Engineer: Which surface of the target does this nanobody cover? The target is a flagellar brake protein from Bacillaceae, with this sequence: MIRIQRREYVRVDTTLDVAVHPLENEFLPFSAVTADISAGGAAILIPNSTQLSQDQELVIWFSLPFQDENIDYIKVEAKILRLIPAENVRFYKVPLQFKNIDELTRQKLIRFCFQQQIQMRRKGLMAE

The starting nanobody is: EVQLVESGGGLVQAGGSLRLSCVASGINANLNLAAWYRQPPGNERDWVATIQGDLTDYADSVKGRFTVSRDNAKNTLYLQMNSLEPEDTATYYCWDGSRNIWGQGTLVTVSS

Here is the predicted structure of the unmutated complex.
Amino acid sequence: MIRIQRREYVRVDTTLDVAVHPLENEFLPFSAVTADISAGGAAILIPNSTQLSQDQELVIWFSLPFQDENIDYIKVEAKILRLIPAENVRFYKVPLQFKNIDELTRQKLIRFCFQQQIQMRRKGLMAE
Amino acid sequence: EVQLVESGGGLVQAGGSLRLSCVASGINANLNLAAWYRQPPGNERDWVATIQGDLTDYADSVKGRFTVSRDNAKNTLYLQMNSLEPEDTATYYCWDGSRNIWGQGTLVTVSS
């Protein structure tokens, strides 16, 4: 396999409220929460009653709260990689790959993930 | 409990305009992430427009004619509909994306 130089994105375990929309009007929109997020993708928790499939494309709307009370709002297209039963069997953990993301939106995600990583390190030291 | 109430629907001639409202009421009600959908007679519910913060997006069929907006002080979502066509006839629904709740709908009828 030829190794291709690529950027690696910080991934953080954080809970964000999101709205999930169909790409092609295949289902009514619904709310979900993230289990994790990076500038390249996220994992969301969805009820096991949802009729979504691997490789299905979605549109995800996030709010990205920062420590200085600023909020960035973003919209991204995403593809479902797989559906993994969660510990709570009423949910799937659904890893997503972001697609067609513009550079401004990717930079917002990078900054958000970096600030979240710093915050989690501070809480870990304080929770001793 | 949060409730959504749409209003502003009615009968209008083609080429006319209407402004729909969706008022969110209840404890901690807000419409920071919200959308409009519509259901034409005998058809499924179709996406019209979404707003979150300062981002908006529209279905291709309504771009340039419809504008979604929000007044946070009134917890009210608006849909300004201009240059209405008979194909815009539908029941219009408000959706609160944060709570995954729907309003009861308001009927818009566009006559030729």
């Amino acid at each position: 396999m030829i190794r291709i130089q690529r950027r690696e994105y910080v991934r953080v375990d954080t809970t964000l409220d999101v709205a999930v929309h169909p790409l092609e009007n295949e289902f009514l929109p619904f709310s979900a929460v993230t289990a994790d997020i990076s500038a390249g993708g996220a994992a969301i928790l969805i009820p096991n009653s949802t009729q979504l499939s691997q490789d299905q494309e979605l549109v995800i709307w996030f709010s990205l709260p920062f420590q200085d009370e600023n909020i960035d709002y973003i919209k991204v297209e995403a593809k479902i990689l797989r559906l993994i039963p969660a510990e709570n069997v009423r949910f799937y953990k659904v890893p997503l790959q972001f697609k067609n993301i513009d550079e401004l939106t990717r930079q917002k995600l990078i900054r958000f993930c970096f600030q979240q990583q710093i915050q989690m390190r501070r809480k870990g030291l304080m929770a001793e | 409990e949060v409730q959504l109430v749409e209003s502003g629907g009615g009968l209008v001639q083609a080429g006319g305009s209407l402004r729909l409202s969706c008022v969110a009421s209840g404890i901690n009600a807000n419409l920071n992430l919200a959308a409009w959908y519509r259901q034409p007679p005998g058809n499924e519910r179709d996406w019209v427009a979404t707003i979150q913060g300062d981002l908006t997006d529209y279905a291709d069929s309504v771009k340039g004619r419809f504008t979604v907006s929000r007044d946070n002080a009134k917890n009210t979502l608006y849909l300004q509909m201009n240059s209405l066509e008979p194909e815009d006839t539908a029941t219009y629904y408000c959706w609160d994306g944060s709570r995954n709740i729907w309003g009861q709908g308001t009927l818009v009828t566009v006559s030729s």

Analyst: It covers a patch of beta strands and an adjoining loop. On one side, target residues A19, L28, P29 and F30 offer nonpolar surface near H21 and S31. On the other, aromatic W61 and Y73 lie beside charged K75. Numbering is sequential along each chain and follows no antibody scheme. All structures and binding outcomes here are computed, not measured.

Engineer: With the starting design as the parent sequence, what does L55W+R99Y do?

Analyst: It is predicted to bind more weakly. Binder L55, in CDR2, rests against target W61, Y73 and I74, while R99, in CDR3, only grazes target S31. With both replaced by aromatics, the nanobody has no reliable placement, and this pair alone cannot show which mutation is responsible.

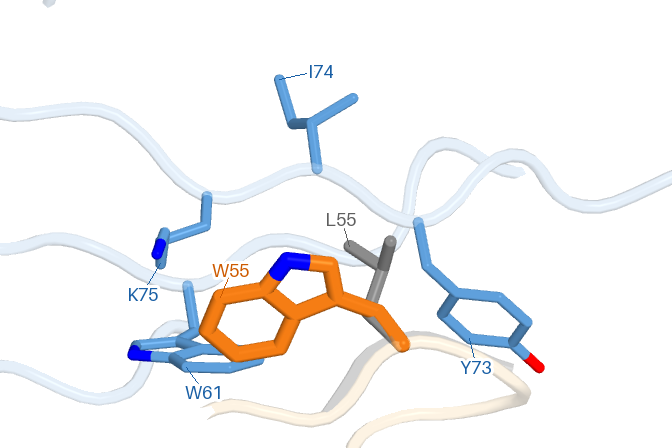
L55W is overlaid on the parent's pose near target W61, Y73, I74 and K75, with the old side chain gray, the new one orange and target residues blue. Each close-up shows one of several predicted models, with close polar atoms joined by dashes; the text follows the consensus of the predictions, so the two can differ.

Engineer: How about W95V, in CDR3?

Analyst: The modelled interaction gets weaker. The binder's tryptophan spans target A19, P29 and F30. Valine is also hydrophobic but probably too small to cover that surface, and the binding pose becomes uncertain.

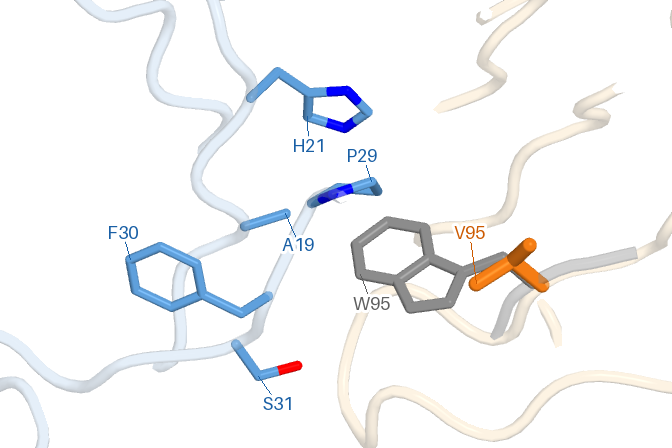
W95V is overlaid on the parent's pose beside target A19, H21, P29, F30 and S31.

Engineer: And N100F, in the same loop?

Analyst: That design underperforms in silico. Binder N100 lies against target F30, so a ring might seem a natural partner, but no dependable arrangement emerges. The site may suit a compact polar residue better.

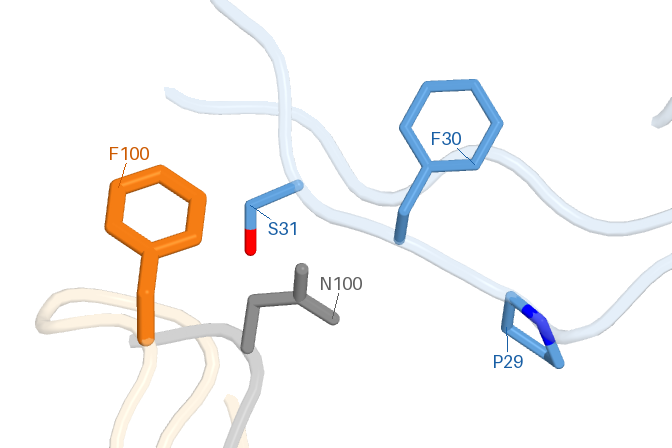
N100F is shown with target P29, F30 and S31.

Engineer: What happens with L33D, in CDR1?

Analyst: It is predicted to diminish binding. Binder L33 meets target A19, whereas the variant cannot be placed with confidence. Burying aspartate against a methyl group would likely cost it water without supplying a polar partner.

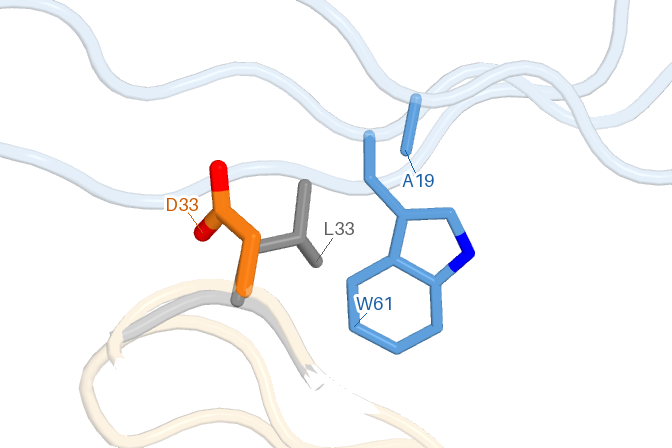
L33D is superimposed on the parent's pose near target A19 and W61.

Engineer: What about G53F, in CDR2?

Analyst: Predicted binding is weaker. Binder G53 just brushes target Y73, and phenylalanine yields no trustworthy pose. The loop may lack room for a ring, or need a backbone shape that glycine adopts more easily.

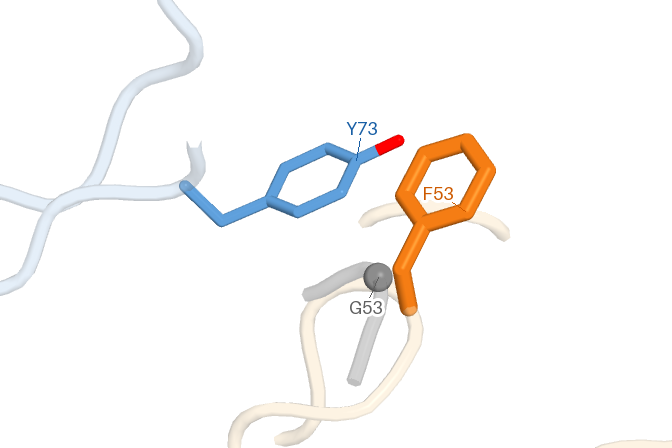
G53F appears beside target Y73.

Engineer: How does G53S+N100Y fare?

Analyst: It underperforms the parent sequence in silico. The original binder residues sit by target Y73 and F30 respectively, and the new contacts are unresolved. Tyrosine may share phenylalanine's difficulty at position 100, but losing the glycine could matter too.

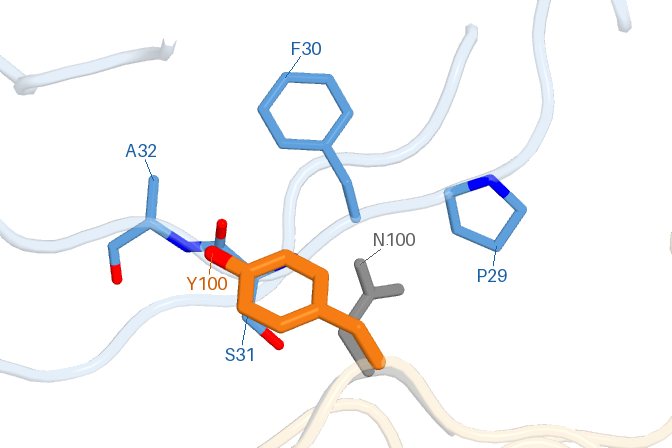
N100Y is laid onto the parent's pose with target P29, F30, S31 and A32.

Engineer: And L55P+D57E, both in CDR2?

Analyst: Together they are predicted to diminish binding. Binder L55 covers target W61, Y73 and I74, while D57 leans on W61 and forms a salt bridge with target K75. The variant's position is uncertain. Proline restricts the backbone and glutamate moves the charge outward, so either could disturb the fit.

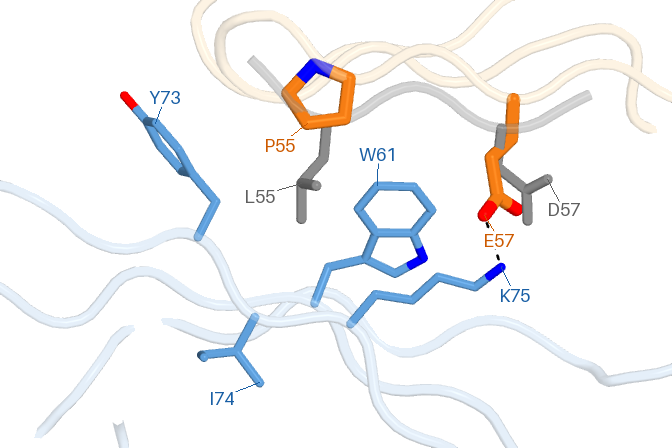
L55P+D57E is shown with target W61, Y73, I74 and K75.

Engineer: What does L55F do?

Analyst: The modelled interaction weakens. Leucine's packing against target W61, Y73 and I74 gives way to an ill-defined pose. A flat, rigid ring may fit there less well than a branched side chain, despite the aromatic neighbors.

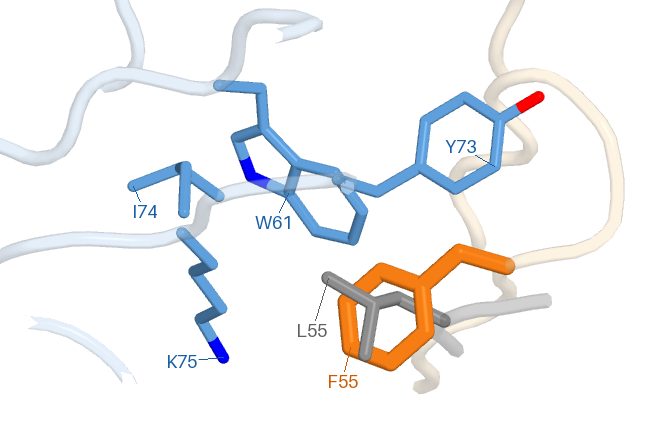
L55F appears among target W61, Y73, I74 and K75.

Engineer: How about S98D, in CDR3?

Analyst: Predicted binding is about the same, so the parent sequence stays. Serine and aspartate both only skim target S31, suggesting that the added charge finds neither a partner nor an obstacle.

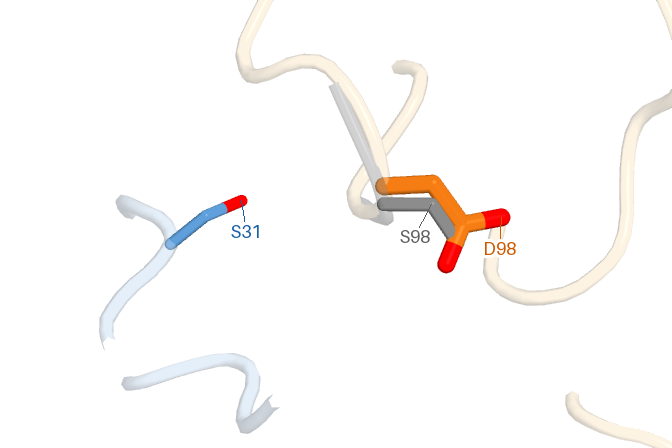
S98D is drawn next to target S31.

Engineer: What comes of G53L?

Analyst: It is predicted to bind more weakly. Glycine's light touch on target Y73 is replaced by no clear binding geometry. Since leucine and phenylalanine both underperform, small size or backbone freedom probably matters here.

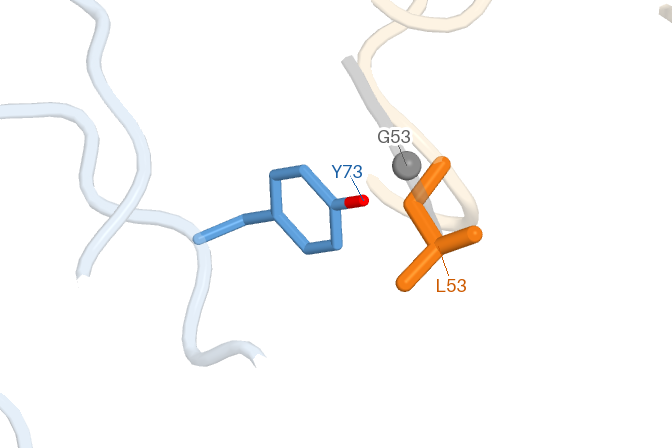
G53L is shown near target Y73.

Engineer: And T50L, in CDR2?

Analyst: This mutation is predicted to diminish binding. Binder T50 nestles against target H21 and W61, but the leucine design has no settled pose. Leucine adds bulk and removes a hydroxyl, either of which could be costly beside a histidine.

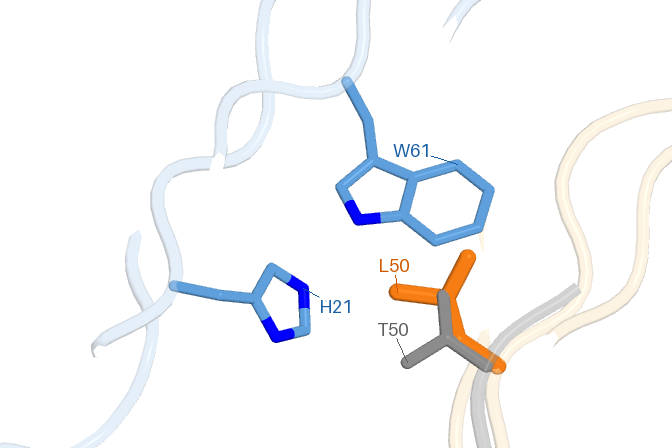
T50L appears with target H21 and W61.

Engineer: What does L55W do by itself?

Analyst: It underperforms in silico, even without R99Y. Nothing convincing replaces leucine's contacts with target W61, Y73 and I74. Taken with L55F, this suggests that shape counts for more than hydrophobic area at this spot.

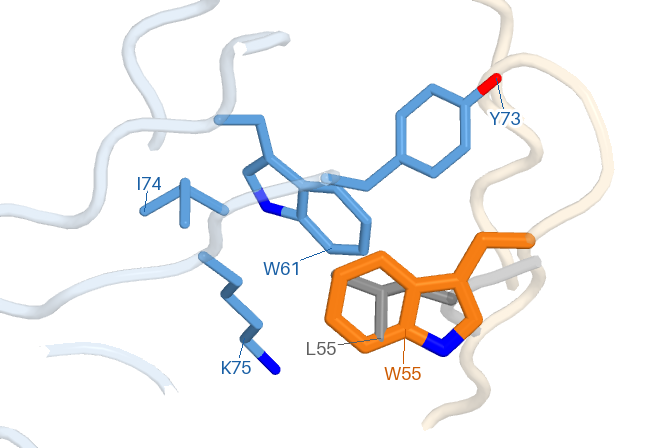
L55W is drawn with target W61, Y73, I74 and K75.

Engineer: How does L33F+W95L compare?

Analyst: The modelled interaction gets weaker. Both original binder residues touch target A19, and W95 also reaches P29 and F30. Enlarging one while shrinking the other leaves the placement in doubt. That agrees with W95V, though L33F may contribute.

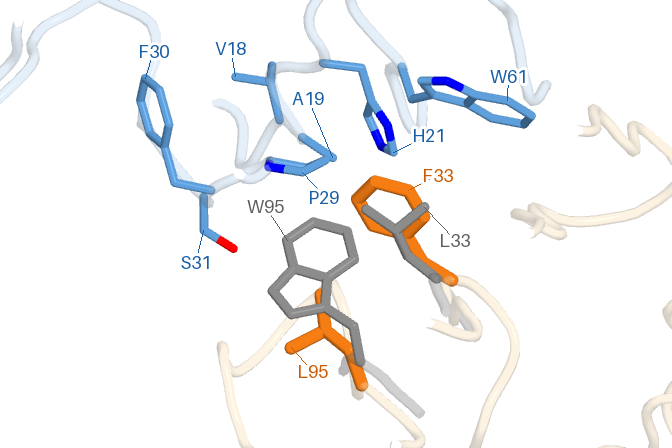
L33F+W95L is shown with target residues including A19, H21, P29, F30 and W61.

Engineer: What about T56Y+S98I?

Analyst: This design is predicted to bind far more tightly and becomes the parent sequence. In CDR2, Y56 only grazes target W61, as threonine does. In CDR3, I98 keeps a faint contact with target S31 and adds one with D17. In the binder's framework, Y37 gains packing against target H21, and a hydrogen bond to target N25 passes from D46 to the backbone of W47. These modest shifts do not readily explain so large a gain, and neither mutation can be credited alone.

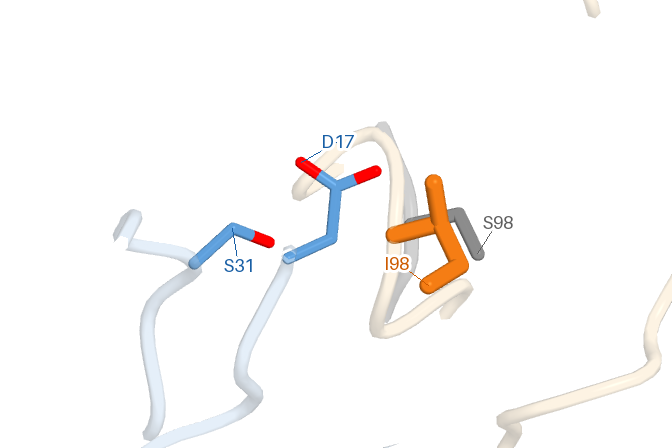
S98I appears beside target D17 and S31.

Engineer: On that parent sequence, what does D57N do?

Analyst: The modelled interaction gets much weaker. Binder D57 touches target W61 and pairs with K75, while the asparagine design cannot be reliably positioned. Asparagine is nearly the same size but neutral, which points to the salt bridge as the important feature.

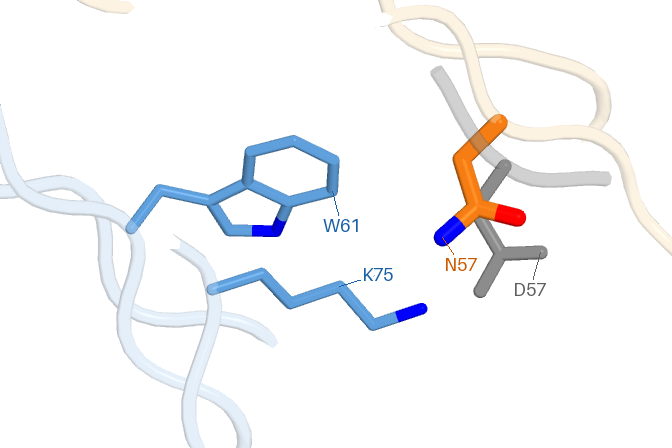
D57N is shown with target W61 and K75.

Engineer: And R99Y by itself?

Analyst: It is predicted to diminish binding sharply. Binder R99 hardly reaches target S31, and tyrosine makes no consistent contact with the target. So small a difference does not account for the drop. Arginine might matter through its charge or the shape of CDR3.

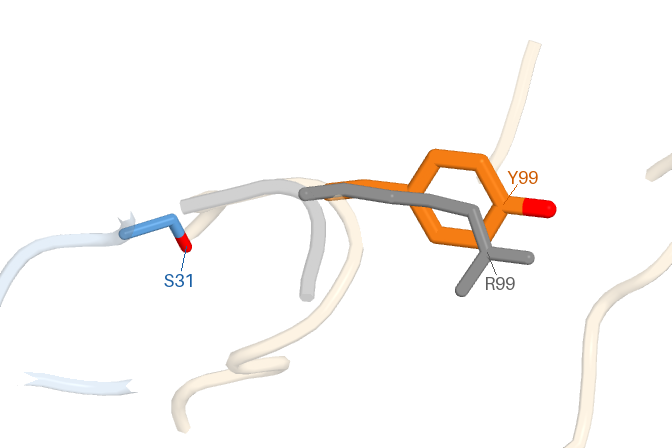
R99Y is drawn near target S31.

Engineer: What happens with D54S, in CDR2?

Analyst: It outperforms the parent sequence in silico and is carried forward. Either residue only brushes target Y73, but neighboring binder L55 gains packing against target W61 and K75 relative to that parent. A smaller, neutral residue may let the loop settle more snugly.

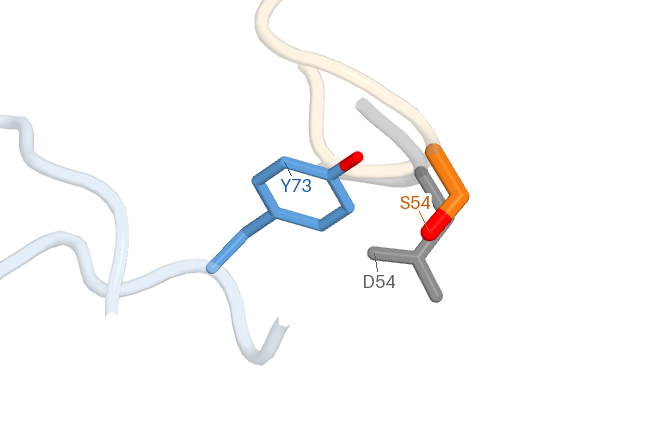
D54S appears next to target Y73.

Engineer: How about G53F+N100W?

Analyst: That pair is predicted to bind far more weakly. In the current parent sequence, G53 skims target Y73 and N100 rests on target S31. With both enlarged, no credible pose emerges. This echoes the earlier aromatic mutations at each site, although their shares here cannot be separated.

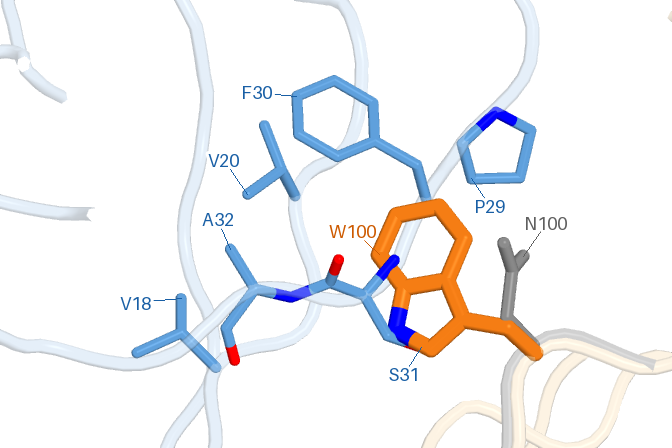
N100W is overlaid on the parent's pose among target V18, V20, P29, F30, S31 and A32.

Engineer: What does Q52L do, in CDR2?

Analyst: It is predicted to boost binding and is kept. Binder Q52 lies against target W61, F62 and Y73, with hydrogen bonds to S63 and the F62 backbone. Leucine keeps the packing and gives up those bonds. They may scarcely repay the cost of taking glutamine out of water, whereas leucine suits the aromatic surroundings.

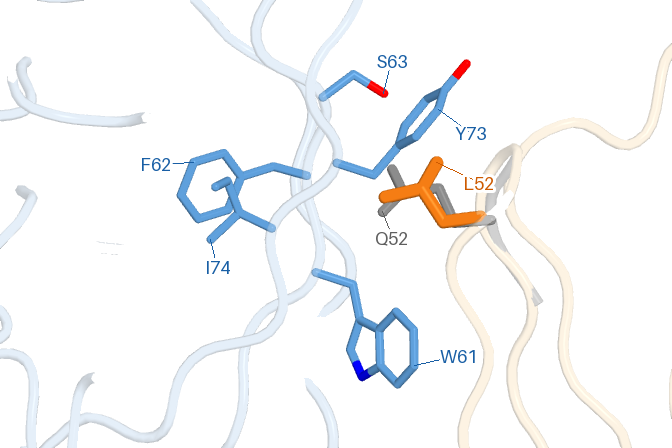
Q52L is shown with target W61, F62, S63, Y73 and I74.

Engineer: Which design is best overall?

Analyst: The one carrying Q52L+D54S+T56Y+S98I. It is predicted to bind far more tightly than the start, with a confidently modelled interface. Its sequence is: EVQLVESGGGLVQAGGSLRLSCVASGINANLNLAAWYRQPPGNERDWVATILGSLYDYADSVKGRFTVSRDNAKNTLYLQMNSLEPEDTATYYCWDGIRNIWGQGTLVTVSS

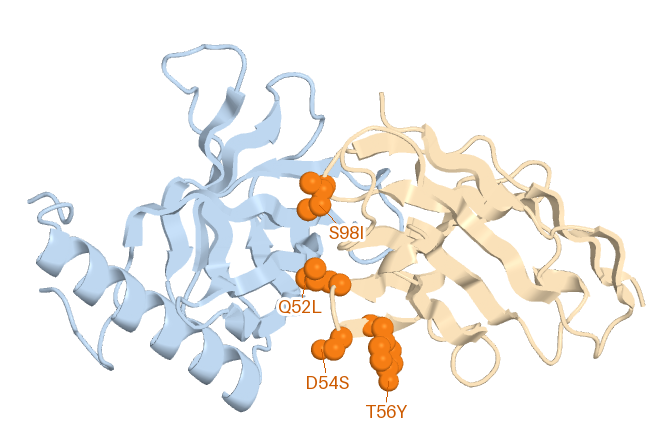
The whole final complex is shown with the target pale blue, the binder pale orange and the side chains of Q52L+D54S+T56Y+S98I as orange spheres.

Engineer: So what does this target want from a binder?

Analyst: Over target W61 and Y73, the predictions favor leucines at binder positions 52 and 55, with D57 supplying a negative charge for target K75. Over target A19, P29 and F30, they favor the broad ring of binder W95, with nonpolar L33 also on A19. Compact polar residues suit binder position 50, where threonine hydrogen-bonds to target H21, and position 100, where asparagine lies against target F30 and S31.

The final model also has backbone hydrogen bonds from binder G97 and N100 to target S31. The framework takes part too, with binder Y37 on target H21, R45 on L28, W47 on N25 and W102 on P29, though no mutation tests those framework positions.

At the edge of the interface, the predictions favor serine at binder position 54 and Y56 together with I98, which ends up against target D17. Light contact does not make a position free to change, however, since they also favor keeping G53 and R99. They disfavor aromatics at binder positions 55, 99 and 100, bulk at 53, leucine at 50, aspartate at 33, a smaller residue at 95 and loss of the charge at 57.